# Shaping a minibinder against a Pseudomonas peptidase C39 domain

The target was a peptidase C39 domain-containing protein from Pseudomonas. Its binding site centered on a strand with a pair of arginines toward one end, a pair of tryptophans at the other, and helices on either side.

Target sequence: MPKTPMIRQTTSNGCAWACIQMILCSHSFEPTLHLPIIPKKITDGIKKVSIRDLSSTFRLYGLRVRSWWLHEHELKNLTLPSIILFGKNHYAILVETNEQFSLIKDPRRGYLRISKTALDRLFGNIAIEILSNKTRQQSNRHS

The starting binder had 92 residues: MTDEEAKKVAVEFLEKNKDEFVRPLNLYKKKYLADDGDDLDLDFSSMEVRWLYDEDSGEDYFLAIWKGLKFGLYIDDDGSWRLLIDDEDFDQ

Here is the predicted structure of the unmutated complex.
Amino acid sequence: MPKTPMIRQTTSNGCAWACIQMILCSHSFEPTLHLPIIPKKITDGIKKVSIRDLSSTFRLYGLRVRSWWLHEHELKNLTLPSIILFGKNHYAILVETNEQFSLIKDPRRGYLRISKTALDRLFGNIAIEILSNKTRQQSNRHS
Amino acid sequence: MTDEEAKKVAVEFLEKNKDEFVRPLNLYKKKYLADDGDDLDLDFSSMEVRWLYDEDSGEDYFLAIWKGLKFGLYIDDDGSWRLLIDDEDFDQ
Repeated sequence: MPKTPMIRQTTSNGCAWACIQMILCSHSFEPTLHLPIIPKKITDGIKKVSIRDLSSTFRLYGLRVRSWWLHEHELKNLTLPSIILFGKNHYAILVETNEQFSLIKDPRRGYLRISKTALDRLFGNIAIEILSNKTRQQSNRHS
Repeated sequence: MTDEEAKKVAVEFLEKNKDEFVRPLNLYKKKYLADDGDDLDLDFSSMEVRWLYDEDSGEDYFLAIWKGLKFGLYIDDDGSWRLLIDDEDFDQ
């Protein structure tokens, strides 16, 4: 997969759009050229973007999306890069996490390398996991 | 496990650990549903529950429908847990 680029937000509420662009690039999409058309409420950075709006945007591109409540130590089990709630109202990209540090692409502050303890303190317990469009889920009745 | 048995197990777990679910369920309400209203009253008696299999993780889980929320409750063998708060296949 292509590397996730570092994209900064251009408005105070533009972190979601920046995160969307970074994730789409990592999945080899051109977010500005072809269908689908992304709603202006997401791209203009004027209002806060809900987790549901984020998920819907990726689904327009045919990507499978799962959103989780989890503790910091469970982030290593997700498909990365993922979008995380970073603080109360801010979205950032978790690119890598291990026992020593985490790499964050933060639309507000740029590329960050932070400790596990800092991530545990700053992580808002919600992560948005974006999977390739080749992943399919069967009926959940097989158990 | 039947859905009836699953409801008993899931509701008992949530009731036993109610204090731990205050923050996650209200955060789901606020951040996913964008509903900044009053905190949820954690009375789980009205909860609908199904016992399902998550093909991606290889785990069984409880799909719960309750007070306008829809979520997957995953309980590990050691009693730890996590919530799936959005998946496009929830309506299956």

Nothing here was measured; every structure and outcome was computed. Each trial made replacements in the binder and was compared with the baseline, the best design up to that point.

## Around the paired strands

The binder's fourth strand lay alongside the target's Ser67 and Trp69, joined by backbone hydrogen bonds.

Trial 1 put leucine in place of Glu55, glutamate in place of Arg82 and glutamine in place of Asp89, and its predicted binding fell far below the baseline's. Arg82 had rested against the target's Trp68 and Glu74, so a new negative charge there may have been repelled. The variant could not be placed reliably on the target, leaving its contacts unknown.

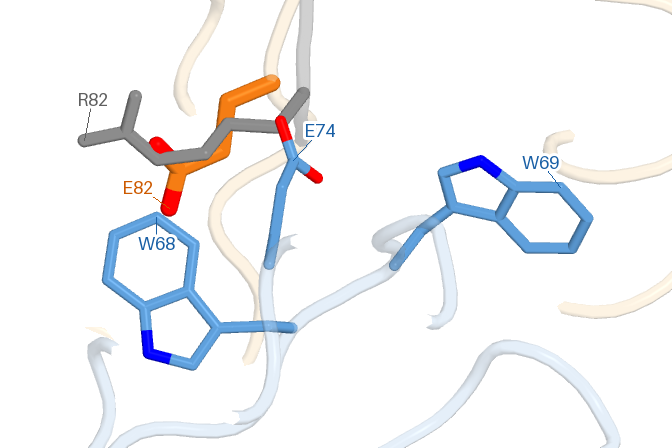
Glutamate in place of Arg82, overlaid on the earlier pose near target Trp68, Trp69 and Glu74, with the old side chain gray, the new one orange and target residues blue. In every panel, a dashed line is a polar contact in that particular model; only those that persist from model to model count as bonds in the text.

Trial 2 put phenylalanine in place of both Arg23 and Tyr32. My read: no real difference in predicted affinity. Phe32 leaned on the target's Ile51 and Arg52 as tyrosine had, while position 23 lost its hydrogen bond to the target's Asn125. Neither that bond nor the tyrosine hydroxyl seemed essential.

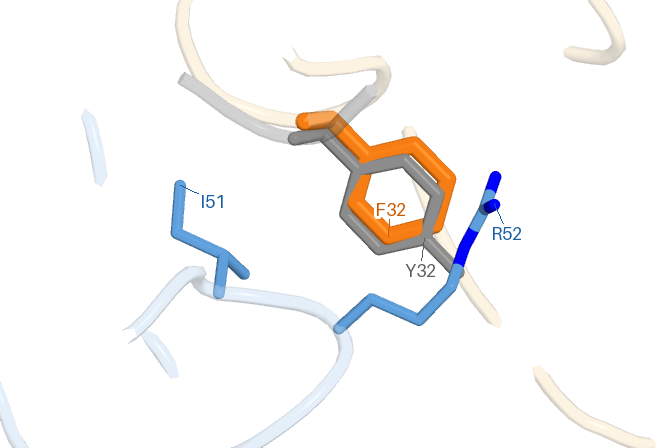
Phenylalanine in place of Tyr32, beside target Ile51 and Arg52.

With phenylalanine in place of Tyr74 and asparagine in place of Asp89, trial 3 was predicted to recognize the target better. Position 74 still met the target's Trp68, and position 89 still only grazed its Arg64. The binder's Glu88 gained a salt bridge to that arginine, which may have helped. Both replacements entered the baseline.

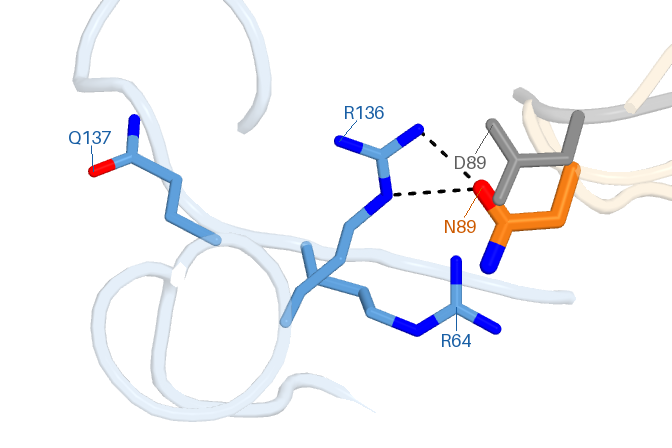
Asparagine in place of Asp89, near target Arg64, Arg136 and Gln137.

In trial 4, with phenylalanine in place of both Leu27 and Trp81, affinity was expected to increase. Phe27 kept the leucine's contacts with the target's Trp69 and Ile126, perhaps covering that greasy surface more fully. Phe81 gave up the tryptophan's contacts with the target's Trp69 and His71. Both were carried forward, though their contributions could not be separated.

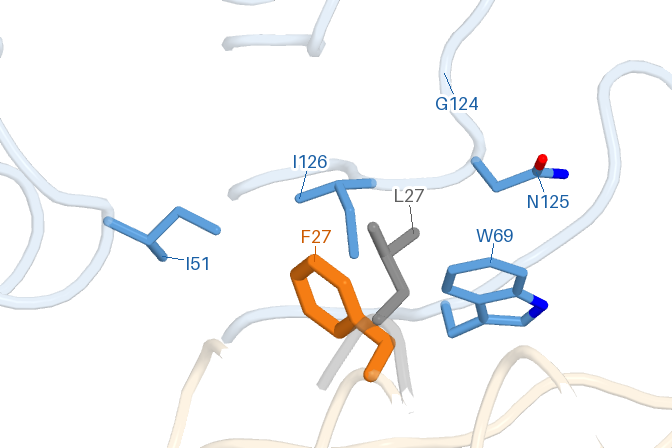
Phenylalanine in place of Leu27, with target Ile51, Trp69, Gly124, Asn125 and Ile126.

Trial 5, with lysine in place of Arg23 and serine in place of Asp76, matched the baseline in predicted binding. Lys23 stayed against the target's Trp69 but lost the bond to Asn125. Ser76 turned a like-charge encounter with the target's Glu74 into a hydrogen bond. These effects may have canceled or simply been small, and the baseline stood.

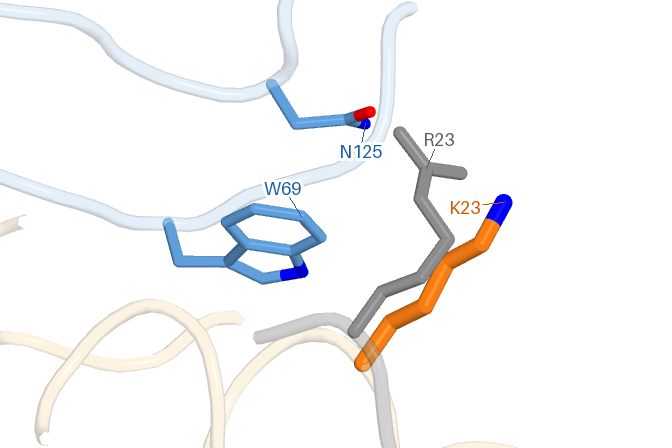
Lysine in place of Arg23, beside target Trp69 and Asn125.

## The target's arginines and the neighboring strand

Trial 6 put tyrosine in place of Phe81, valine in place of Leu84 and asparagine in place of Asp87. I read it as a large loss in predicted affinity. The shorter Val84 no longer reached the target's Arg66, and neutral Asn87 lost the salt bridges to its Arg64 and Arg66. Tyr81 made only glancing contact. The binder's Asp56 also let go of Arg66, suggesting that the modelled hold on that arginine had broadly weakened.

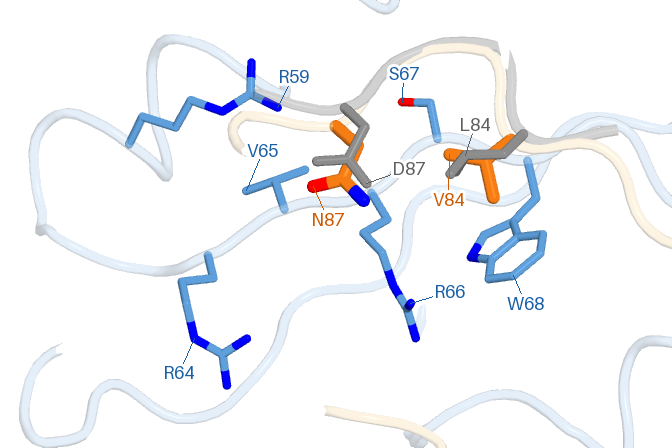
Asparagine in place of Asp87 and valine in place of Leu84, with target Arg59 and Arg64 through Trp68.

With serine in place of Pro24, aspartate in place of Glu55 and glutamate in place of Asp56, trial 7 showed poorer predicted recognition. Ser24 still touched the target's Trp69, and position 55 had little contact to lose. Glu56 kept a salt bridge to the target's Arg64 but lost those to Arg66 and Arg136, so length may have mattered as well as charge.

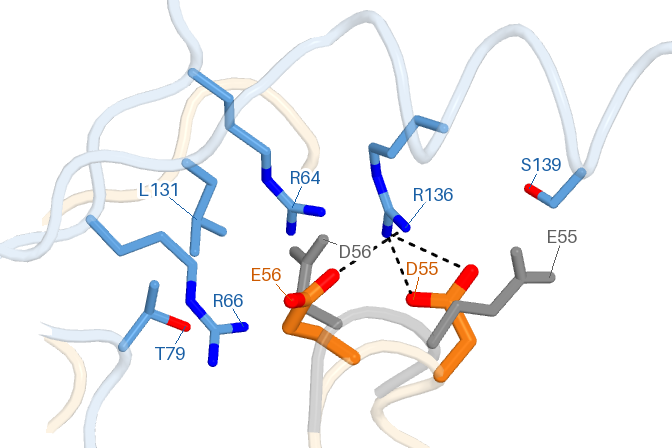
Glutamate in place of Asp56 and aspartate in place of Glu55, with target Arg64, Arg66, Thr79, Leu131, Arg136 and Ser139.

Given valine in place of Ile85 and lysine in place of Glu88, affinity in trial 8 was expected to decrease. Val85 preserved the backbone bond to the target's Ser67 but fell short of Trp68. Lys88 lost the salt bridge to the target's Arg59, as one would expect when two positive charges meet.

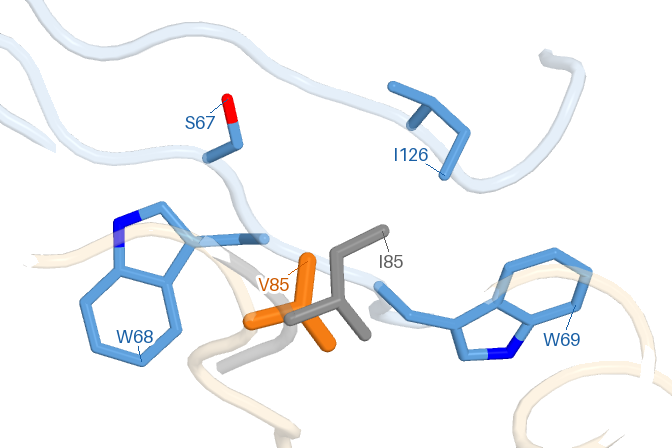
Valine in place of Ile85, near target Ser67, Trp68, Trp69 and Ile126.

## The faces around the target's tryptophans

Trial 9, with tyrosine in place of Glu20 and methionine in place of Arg82, badly underperformed the baseline in predicted binding. Position 20 had no lasting contact in either form. Met82 still lay on the target's Trp68 and reached Leu70, but could not form arginine's salt bridge to Glu74, the likeliest cause.

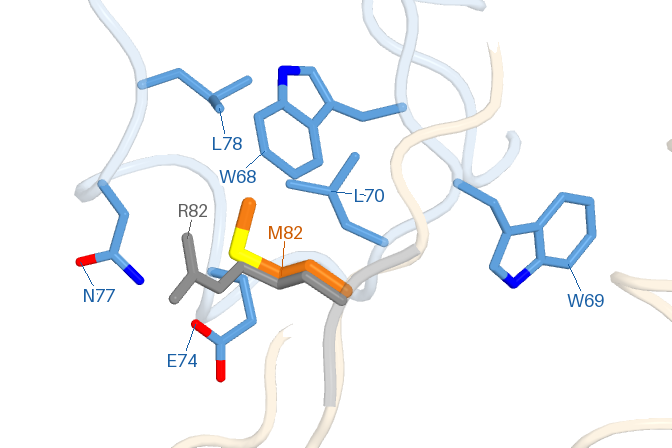
Methionine in place of Arg82, among target Trp68, Trp69, Leu70, Glu74, Asn77 and Leu78.

Trial 10 put threonine in place of Asp54 and alanine in place of Phe74. My read: a steep drop in predicted affinity. Both positions lost touch with the target, giving up a salt bridge to its Arg66 and aromatic packing on its Trp68. The binder's Asp56 also lost its bridge to the target's Arg64.

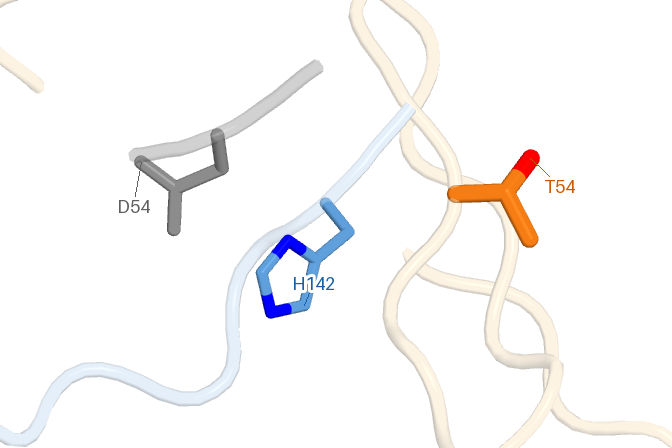
Threonine in place of Asp54, with the old binder overlaid on the new pose and target His142 drawn.

In trial 11, with tyrosine in place of Arg23 and methionine in place of Phe74, modelled recognition was poorer. Tyr23 kept contact with the target's Trp69 but not the bond to Asn125, a loss tolerated earlier. Suspicion therefore fell on Met74, which still touched the target's Trp68 but offered no flat ring.

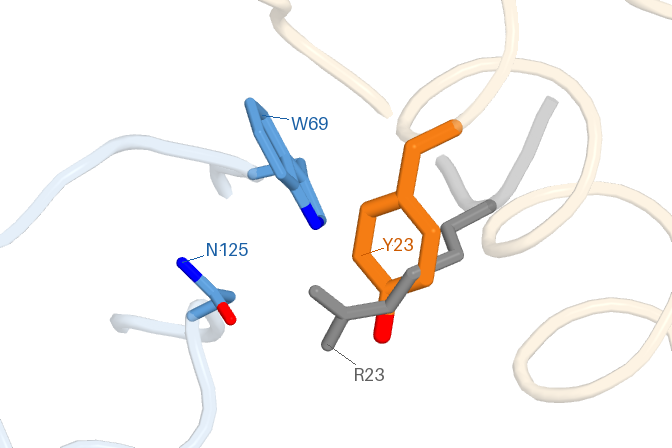
Tyrosine in place of Arg23, beside target Trp69 and Asn125.

With alanine in place of Glu55 and valine in place of Arg82, trial 12 was expected to lose a great deal of affinity. Glu55 had only brushed the target. Val82 retained contact with the target's Trp68 but none with Glu74, and the binder shifted position, suggesting that the arginine had helped anchor it.

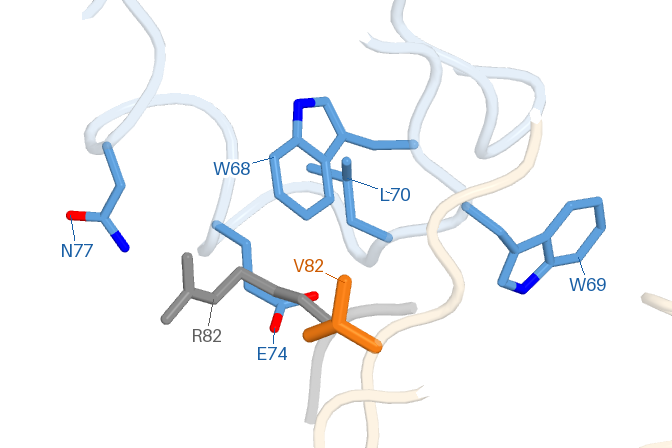
Valine in place of Arg82, near target Trp68, Trp69, Leu70, Glu74 and Asn77.

## Along the fourth strand and its neighbors

Trial 13, with glutamate in place of Asp86 and serine in place of Asp87, paralleled the baseline in predicted binding. Glu86 kept the salt bridge to the target's Arg59 and added hydrogen bonds to Ser55 and Ser67, perhaps offsetting the bridges that Ser87 lost to Arg64 and Arg66. Neither was kept, but the result suggested that Asp87's charge alone did not explain trial 6.

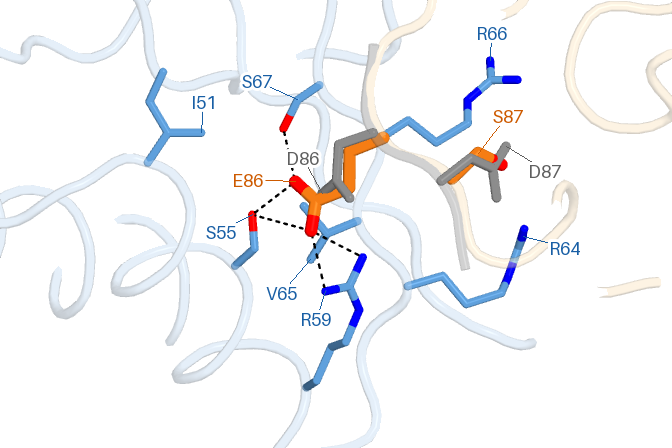
Glutamate in place of Asp86 and serine in place of Asp87, with target Ile51, Ser55, Arg59 and Arg64 through Ser67.

Trial 14 put tryptophan in place of Arg82 and glutamine in place of Asn89, and I read it as a loss in predicted affinity. Trp82 spread onto the target's Leu70, Asn77 and Leu78, and Gln89 settled against its Arg64. The extra packing apparently could not replace the salt bridge to the target's Glu74.

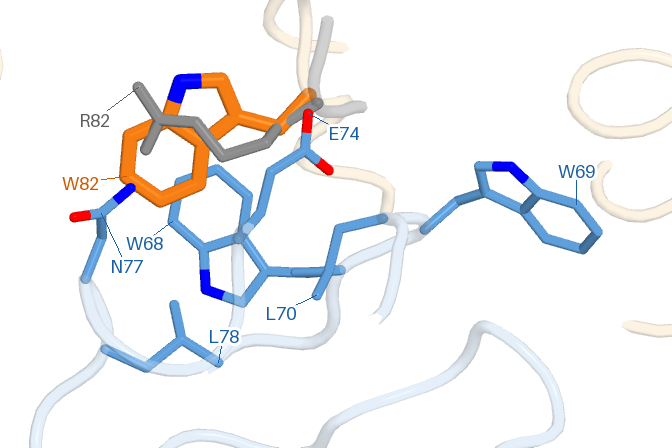
Tryptophan in place of Arg82, among target Trp68, Trp69, Leu70, Glu74, Asn77 and Leu78.

With tyrosine in place of both Asp54 and Asp56, predicted recognition in trial 15 was poorer. Tyr54 hydrogen-bonded to the target's Arg66 and touched Trp68, while Tyr56 rested on its Arg64. The salt bridges from both positions were gone, and rings seemed an inadequate substitute on this positive patch.

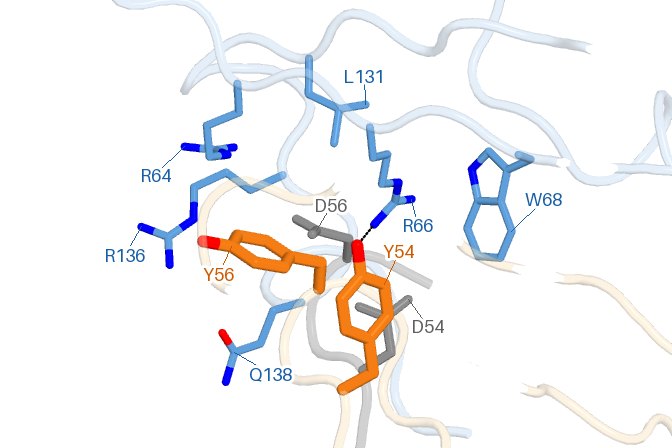
Tyrosine in place of Asp54 and Asp56, with target Arg64, Arg66, Trp68, Leu131, Arg136 and Gln138.

Given glutamate in place of Arg82 and arginine in place of Glu88, affinity in trial 16 was expected to drop sharply. Glu82 sat near the target's Glu74, and Arg88 barely reached its Arg59. Both salt bridges had become like-charge pairings, which plausibly explained why the binder also moved.

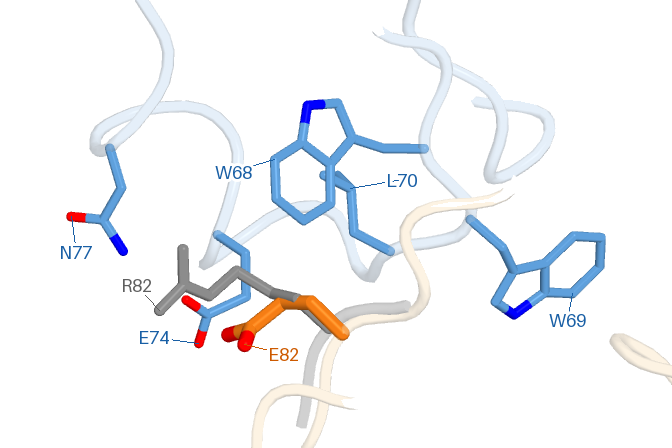
Glutamate in place of Arg82, near target Trp68, Trp69, Leu70, Glu74 and Asn77.

Trial 17, with isoleucine in place of both Tyr28 and Leu83 and phenylalanine in place of Ile85, outperformed the baseline in predicted binding. Position 28 stayed out of contact, and Ile83 kept the backbone bond to the target's Trp69. Phe85 retained its contacts with the target's Ser67 and Trp68 and extended to Ile51, Trp69 and Ile126. Filling that hydrophobic patch was the likeliest explanation, though it was not tested alone. All three were kept.

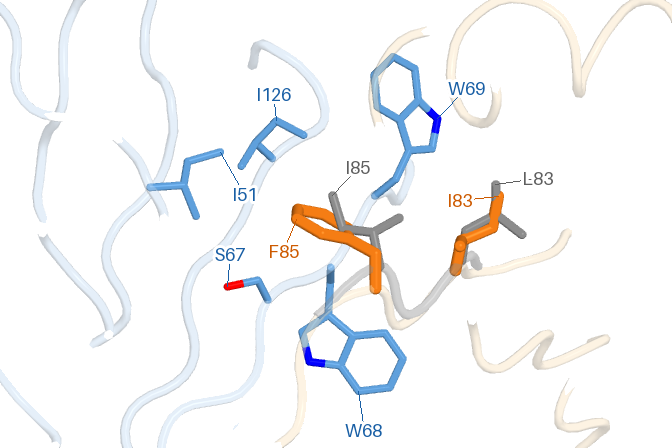
Phenylalanine in place of Ile85 and isoleucine in place of Leu83, with target Ile51, Ser67, Trp68, Trp69 and Ile126.

## What this target wants

The best design combined the replacements from trials 3, 4 and 17. It had a confidently modelled interface and was predicted to bind far better than the starting design.

Final sequence: MTDEEAKKVAVEFLEKNKDEFVRPLNFIKKKYLADDGDDLDLDFSSMEVRWLYDEDSGEDYFLAIWKGLKFGLFIDDDGSFRILFDDENFDQ

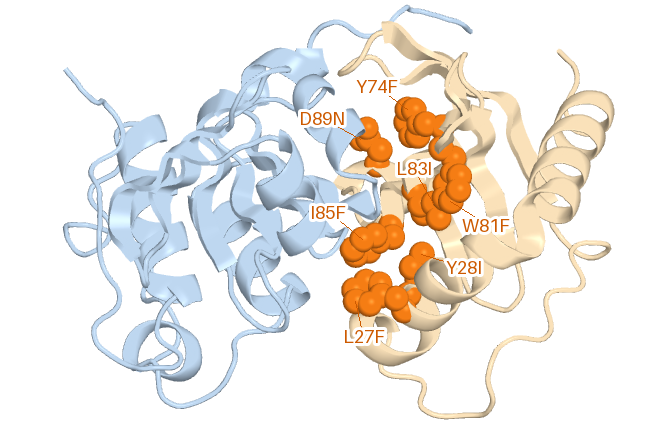
The final complex, with the target pale blue, the binder pale orange and side chains that differ from the start as orange spheres.

The predictions favored a binder strand paired through positions 83, 85 and 86 with the target's Trp69 and Ser67. Around it, they favored phenylalanine at 27 and 85 against the target's Ile51, Trp69 and Ile126, an aromatic ring at 74 on Trp68, and leucine at 84 spanning Arg66 and Trp68.

They also favored complementary charges: arginine at binder position 82 for the target's Glu74, aspartates at 54 and 56 for its Arg64 and Arg66, and acids at 86 and 88 near its Arg59 and Arg64. Binder positions 23, 32, 76 and 87 appeared more forgiving.

Because replacements came in groups, these preferences remain inferences. The predictions argued against replacing Arg82, shrinking the side chains at 74, 84 or 85, trading salt bridges for bulk, and presenting positive charge to the target's arginines.